Substitutions in a minibinder against an ArpU family regulator

The target was a phage transcriptional regulator of the ArpU family from Lentilactobacillus hilgardii, possibly a single domain of it.

Target sequence: MSTETINHQINQGATIKKAKQFLKEYDSWHLTTLRLRQASQIRVLSPVEEKQLAKASFECQVRQKTLDVMRETDDVSSLLADLLRWRYLCHWTVPKICQQLADKYQLGYLSERTYMRYQNHAILNFAILCPIDLLIQKN

Starting binder: EERPLQPDLFAKYRYRLAAFFAFFAAAAKENPEFAEYFRQFHRRLVRRARITGSPDYKEIARELRRILQEQ

A model of the two together, with the target as the first chain:
């Protein structure tokens, strides 16, 4: 059974930890793109700055495109993608995300305990799909 | 209570990967160092296809190889 073999080979806790850090790094890359794009409007960027902008833009886009694939697939994956985007890219508070998920997906109420389960599942889905290697193998 | 995580998530998402692969092609064309990320990604997909026997990993790996070779 190929699918179950993959699940038994990954350390889900370590994978979640690594992928969460990867998502948190969006802020630093995003700020770099804003700074360099603003600078490029008033001067020519150096070759080093052009590489920095290309790298930062790539780091933002790989996160955004992975979430886009999730969002465009089905309602469950769309919910998980919204959760990650709002939490890590938009910096919404957990209570605000819970309210918006409940409203958008007609859940009535979303507890913070349920939110944490959804967040962990969303991060695992992201890590499996992401082209950057975020999966941690079991020993 | 629901368990949205499935081990075959690439199979689930394969029909939506066109934008992903278009992004990879554009990034690799403009920055050769990004092509190495996607070659490593391709090698991981091939390894997972071999370990799991999944035709979906095989199809995705073949499509990514095609896109990277068009660079």
């Amino acid at each position: 059974m190929s699918t179950e073999t993959i699940n038994h080979q990954i350390n889900q806790g370590a994978t979640i930890k690594k992928a969460k850090q990867f998502l948190k790094e969006y802020d630093s890359w995003h700020l770099t793109t804003l700074r360099l794009r603003q600078a490029s409007q008033i001067r020519v960027l150096s070759p080093v700055e052009e590489k920095q902008l290309a790298k930062a833009s790539f780091e933002c886009q790989v996160r955004q495109k992975t979430l886009d694939v999730m969002r465009e697939t089905d309602d469950v994956s769309s919910l998980l993608a919204d959760l990650l985007r709002w939490r890590y890219l938009c910096h919404w508070t957990v209570p605000k995300i819970c309210q918006q998920l409940a409203d958008k997906y007609q859940l009535g109420y979303l507890s913070e305990r349920t939110y944490m389960r959804y967040q962990n599942h969303a991060i695992l889905n992201f890590a499996i799909l992401c082209p950057i290697d975020l999966l941690i193998q079991k020993n | 209570e629901e368990r949205p995580l499935q081990p075959d998530l690439f199979a689930k998402y394969r029909y939506r990967l066109a934008a992903f692969f278009a992004f990879f092609a554009a990034a690799a064309k403009e920055n050769p160092e990004f092509a190495e990320y996607f070659r490593q990604f391709h090698r991981r997909l091939v390894r997972r296809a071999r370990i799991t026997g999944s035709p979906d990993y095989k199809e995705i790996a073949r499509e990514l190889r095609r896109i990277l070779q068009e660079q």

All structures and effects on binding below were computed rather than measured, and may be mistaken.

The first mutant, Phe23→Val in the binder's first helix, was predicted to be harmful. The phenylalanine had lain against the target's Gln61 and Lys65, and valine may have been too short to cover them. No reliable pose emerged, and the starting design remained the running best.

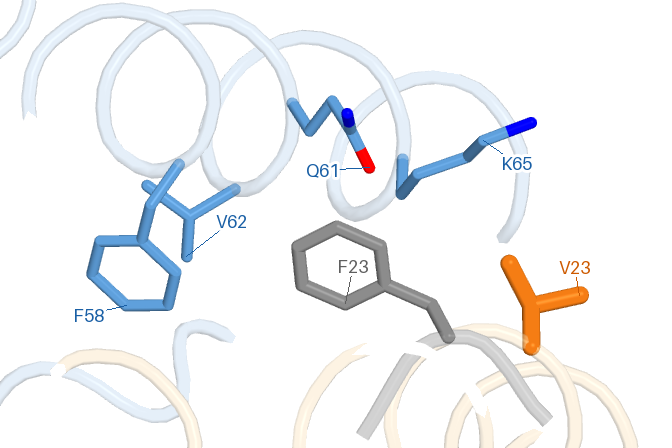
Phe23→Val near target Phe58, Gln61, Val62 and Lys65, with the old side chain gray, the new one orange and target residues blue. The close-ups each come from a single predicted structure, whose polar contacts are dashed; the discussion ignores those that don't recur across predictions.

For Tyr13→Ser + Arg16→His + Phe41→Met, the predicted effect was negative. Tyr13 had covered a target patch including Val69, Met70 and Leu129 and hydrogen-bonded to Ser77. Arg16 had bonded to the backbone of target Glu72, and Phe41 had rested on target Pro131. With no dependable pose, the blame could not be divided.

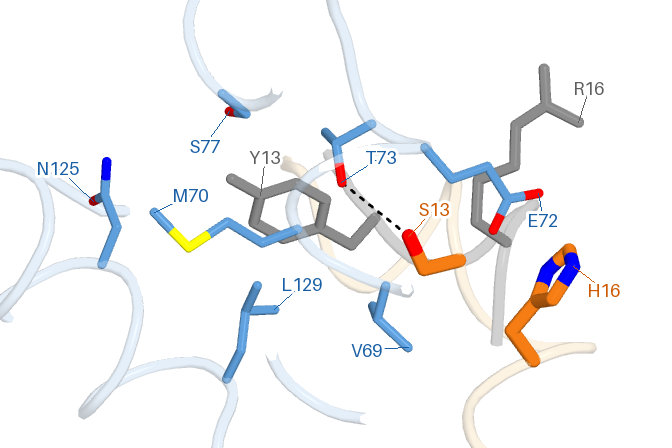
Tyr13→Ser and Arg16→His near target Val69, Met70, Glu72, Ser77 and Leu129.

The calculation disfavored Tyr13→Arg on its own and could not place the mutant with confidence. In the starting pose, that largely nonpolar target patch probably suited a ring better than a charged side chain.

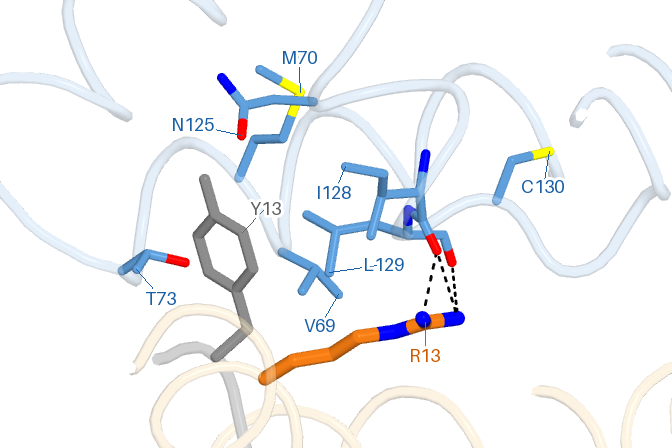
Tyr13→Arg near target Val69, Met70, Thr73 and Leu129.

Phe34→Leu, in the second helix, was predicted to be harmful. The ring had packed against the target's Ala54, Lys55 and Phe58. The mutant's pose was uncertain, but leucine presumably offered too little flat surface there.

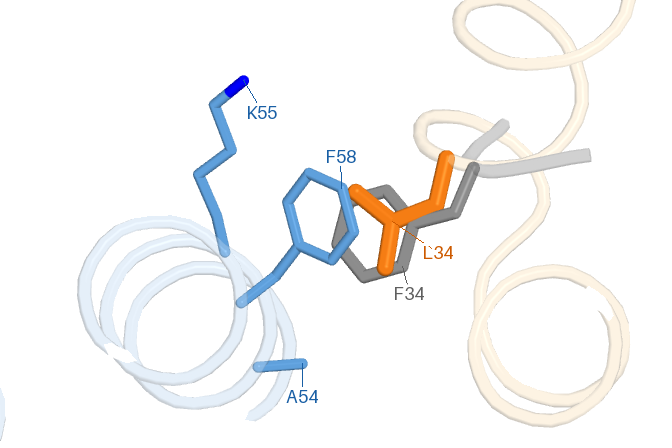
Phe34→Leu near target Ala54, Lys55 and Phe58.

Arg48→Ser had a negative predicted effect and gave no trustworthy pose. The arginine had only grazed the target's Leu135, so its starting contacts did not explain the loss.

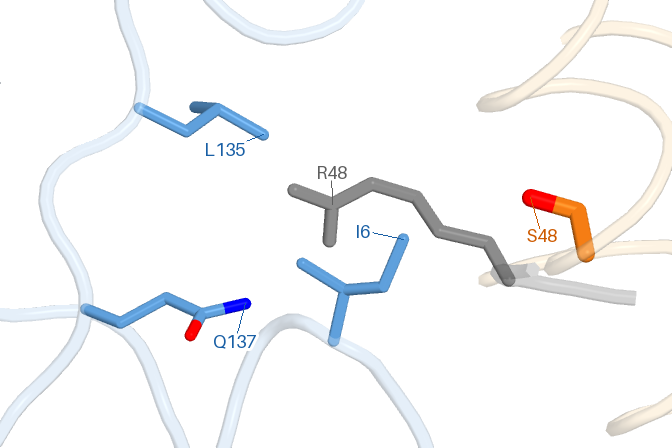
Arg48→Ser near target Ile6, Leu135 and Gln137.

Phe20→Trp + Arg43→Ala + Arg44→Ser was predicted to be helpful and became the running best. Tryptophan kept the packing on target Lys65, Val69 and Pro131, lost Thr66, and added a hydrogen bond to the backbone of Leu129, which phenylalanine cannot donate. Ser44 still touched target Asp133 but gave up arginine's salt bridge to it and backbone bond to Pro131. Position 43 made no lasting contact either way. The pose also moved, so tryptophan's part in the gain was plausible but unproven.

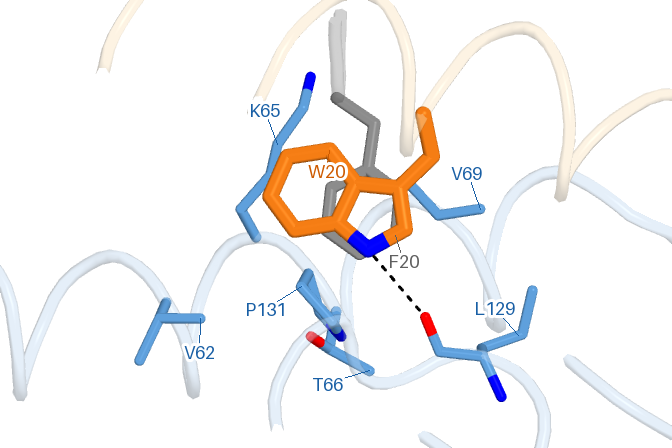
Phe20→Trp near target Lys65, Thr66, Val69, Leu129 and Pro131.

Gln6→Glu + Phe34→Leu + Ile51→Asn was disfavored by the calculation. In a shifted pose, Leu34 held target Phe58 but not Ala54 or Lys55, and polar Asn51 lost isoleucine's packing on target Ile10 and Gln137. Position 6 stayed peripheral. Reduced nonpolar contact was a likely cause.

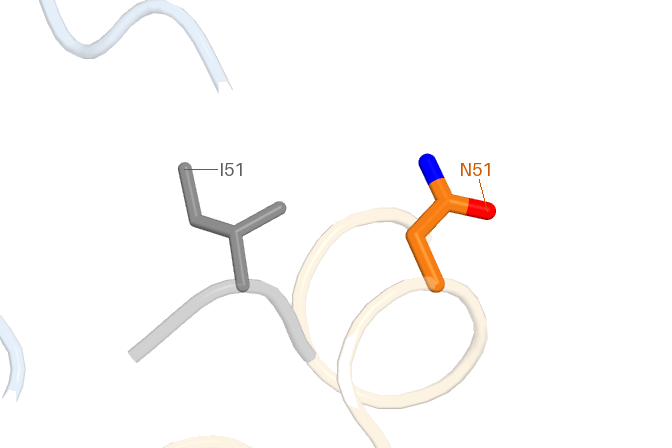
Ile51→Asn, with the old binder overlaid on the new pose and no target residue near enough to draw.

Phe34→Tyr was predicted to be harmless, but brought no gain and was not kept. Tyrosine stayed on target Phe58 and traded Ala54 and Lys55 for a hydrogen bond to Gln61. Set beside the leucine results, this suggested a preference for an aromatic ring.

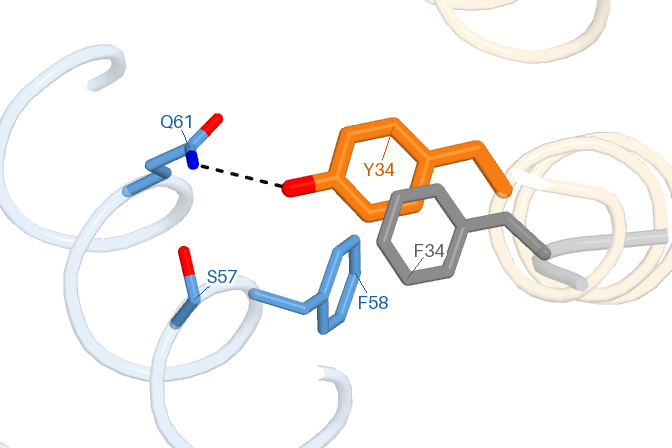
Phe34→Tyr near target Ser57, Phe58 and Gln61, with the old binder overlaid on the new pose.

The predicted effect of Arg47→Met + Gly53→Ala was negative. Arg47 had formed a salt bridge with target Asp133 and a hydrogen bond to the backbone of Leu135. Methionine, able to do neither, merely brushed target Gln137. Position 53 lost a faint contact with target Ile6 and the pose shifted, but the missing charge seemed the likelier cause.

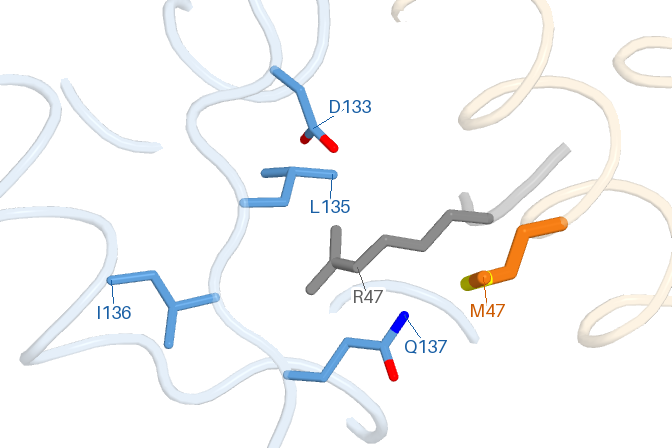
Arg47→Met near target Asp133, Leu135 and Gln137.

Arg3→Ala + Tyr13→Lys was strongly favored by the calculation and became the running best. Position 3 lost a backbone hydrogen bond to target Gln12, and position 13 lost its packing and hydrogen bonds around target Ser77 and Asn125. Neither new residue made steady contact, so local contacts did not explain the gain. The binder did settle differently, bringing its Leu5 onto target Tyr118 and its Pro7 to target Thr3. Arginine at 13 had fared poorly in the starting design, so this result may have depended on the new pose or the other substitutions.

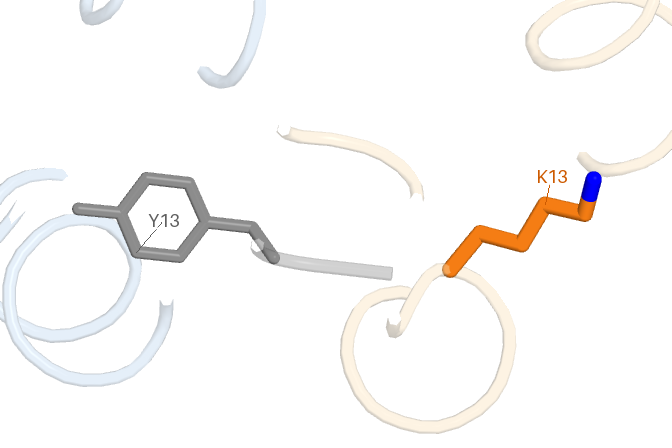
Tyr13→Lys, with the old binder overlaid on the new pose and no target residue within drawing range.

Asp8→His + Ser44→Tyr + Pro55→Asp was predicted to be very harmful, and no convincing pose was found. Ser44 had hydrogen-bonded to target Asp133, where a bulky tyrosine may not have fitted. Asp8 had skimmed the target and Pro55 had touched its Met1, so either could also have contributed.

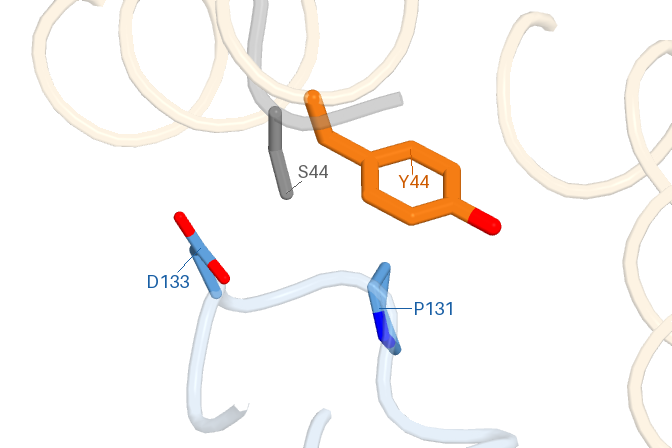
Ser44→Tyr near target Pro131 and Asp133.

Arg16→Tyr had a large positive predicted effect and was carried into the running best. Arginine had by then touched only target Val69. Tyrosine kept that contact, packed on target Leu129 and hydrogen-bonded to its backbone, while the binder's Phe10 also gained Leu129. A ring tipped with a hydroxyl apparently suited a nonpolar patch with an accessible backbone.

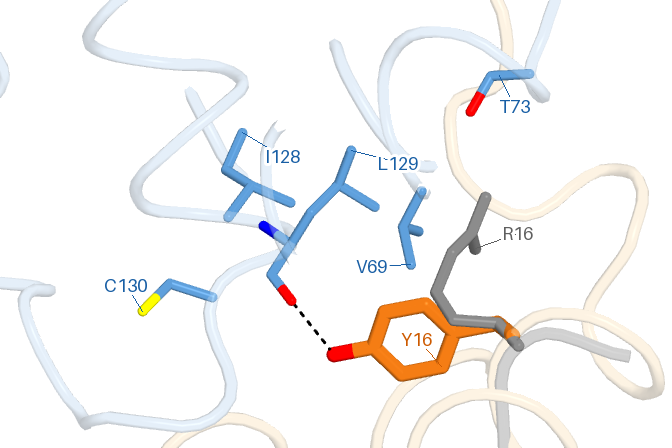
Arg16→Tyr near target Val69, Thr73, Ile128 and Leu129.

Next door, Tyr15→Glu was predicted to be harmless and was not adopted. The tyrosine's packing on target Val69 and Glu72 vanished, suggesting that those contacts contributed little.

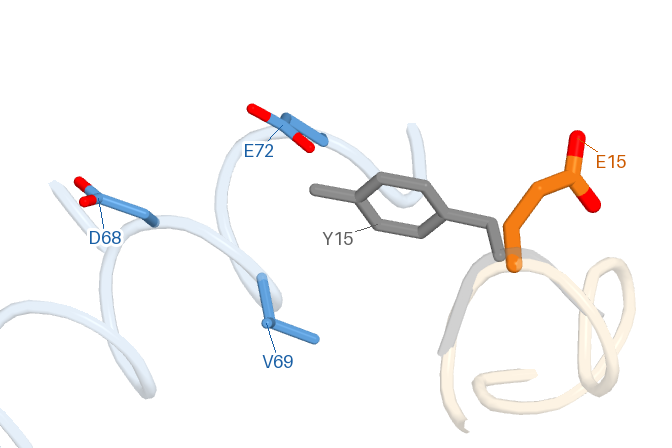
Tyr15→Glu near target Asp68, Val69 and Glu72.

For Glu1→Gln + Lys12→Arg + Ile51→Leu, the predicted effect was neutral, and the running best stood. Position 1 stayed free, Arg12 preserved lysine's hydrogen bond to the backbone of target Glu72, and Leu51 kept target Gln137 while adding Ile10. Similar side chains did similar jobs.

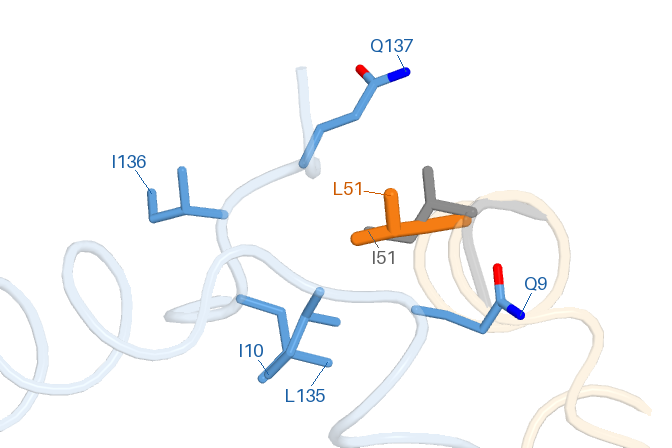
Ile51→Leu near target Ile10, Leu135 and Gln137.

The calculation strongly disfavored Phe23→Glu + Ile51→Tyr. Phe23 had now spanned the target's Phe58, Gln61, Val62 and Lys65, and glutamate replaced all that packing with a salt bridge to Lys65. Tyr51 still touched target Gln137, so the lost ring at 23 was the likelier cause, though it was not isolated here.

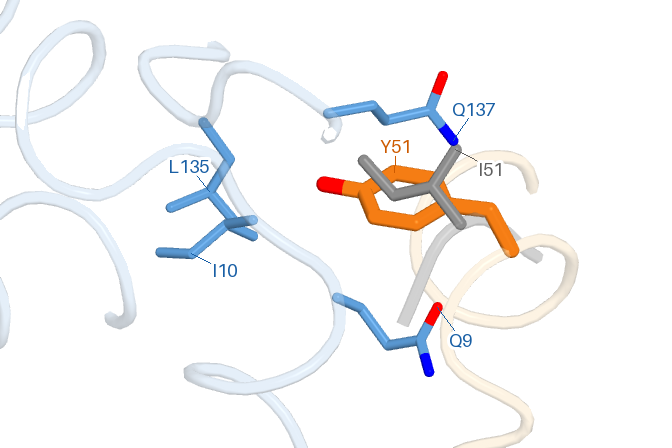
Ile51→Tyr near target Gln9, Ile10, Leu135 and Gln137.

Gln6→Tyr + Pro7→Arg + Lys12→Arg was predicted to make little difference and was left behind. Tyr6 reached target Glu4, Arg7 engaged target Thr3, Asp74 and Val76, and Arg12 kept the bond to target Glu72. The added contacts brought no net gain, perhaps because ordering a flexible loop has a cost.

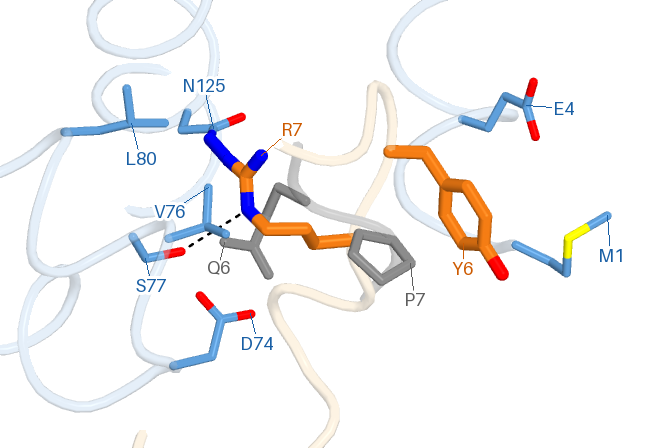
Gln6→Tyr and Pro7→Arg near target Glu4, Asp74 and Val76.

Arg48→Pro had a strongly negative predicted effect. In the running best, this arginine had hydrogen-bonded to the target backbone at Ile128, Cys130, Pro131 and Ile132 and formed a salt bridge with Asp133. Proline kept only the packing on target Leu135, and the pose moved. Like serine earlier, it lacked arginine's reach and charge, and it may also have distorted the helix.

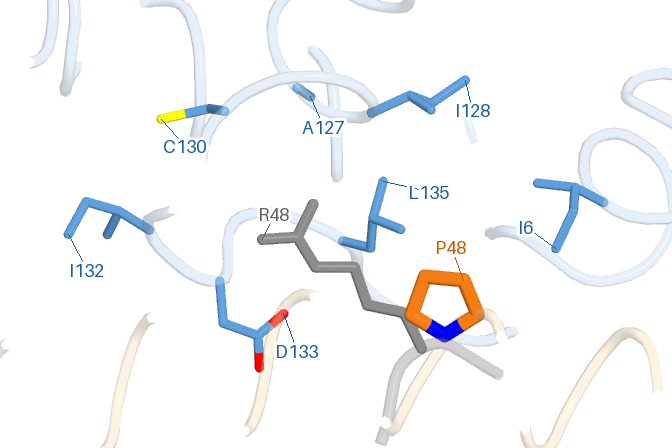
Arg48→Pro near target Ile128, Cys130, Ile132, Asp133 and Leu135.

Phe23→Leu + Glu33→Asp was predicted to be harmful. Leucine retained target Phe58, Gln61 and Val62 but missed Lys65, while the shorter Asp33 lost glutamate's salt bridge to target Lys51. The binder's Phe34 also slipped off target Phe58. Either substitution could have been responsible.

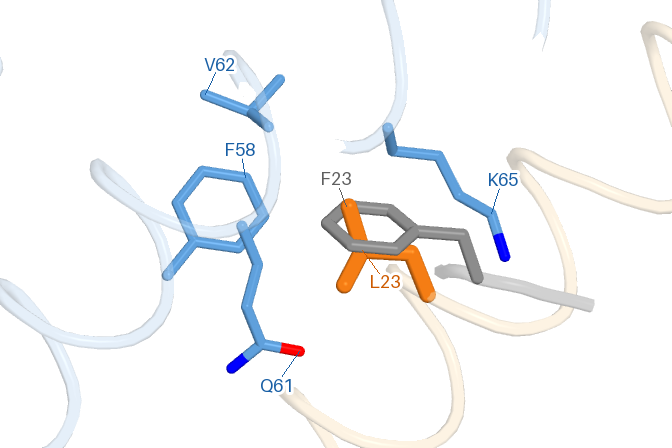
Phe23→Leu near target Phe58, Gln61, Val62 and Lys65.

The best design overall carried Arg3→Ala + Tyr13→Lys + Arg16→Tyr + Phe20→Trp + Arg43→Ala + Arg44→Ser. It was strongly favored over the start, with a confidently predicted interface.

Final binder: EEAPLQPDLFAKKRYYLAAWFAFFAAAAKENPEFAEYFRQFHASLVRRARITGSPDYKEIARELRRILQEQ

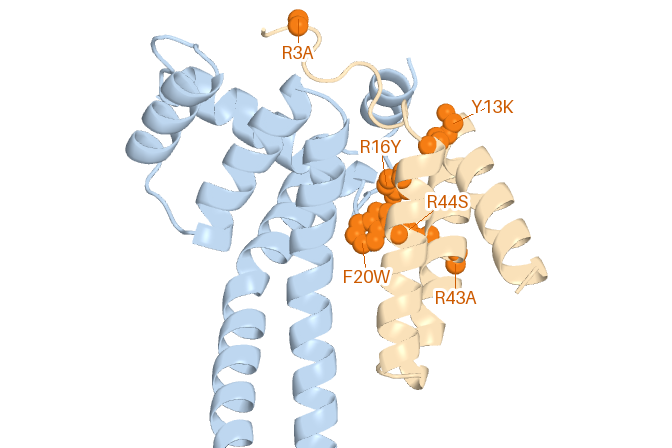
The final complex, with the target pale blue, the binder pale orange and side chains that differ from the start as orange spheres.

Against this target, the predictions favored aromatic binder side chains along the helix running from target Phe58 to Val69: tyrosine at 16, also bonding to the backbone of target Leu129, probably tryptophan at 20, phenylalanine at 23, and phenylalanine or tyrosine at 34. At the target loop around Asp133 they favored arginine at 48 and probably 47, whose long, charged side chains reached both the acid and the backbone, with a small serine accepted at 44. The binder's Leu5, Leu9 and Phe10 supplied further nonpolar packing but were never varied.

Binder positions 1, 6, 7, 12 and 15 tolerated the changes in the neutral mutants, as did leucine at 51, and position 13 needed no contact in the final pose. The predictions argued against shrinking or charging the ring at 23, putting leucine at 34, or removing the arginines facing the Asp133 loop, and, less certainly, against bulk at 44.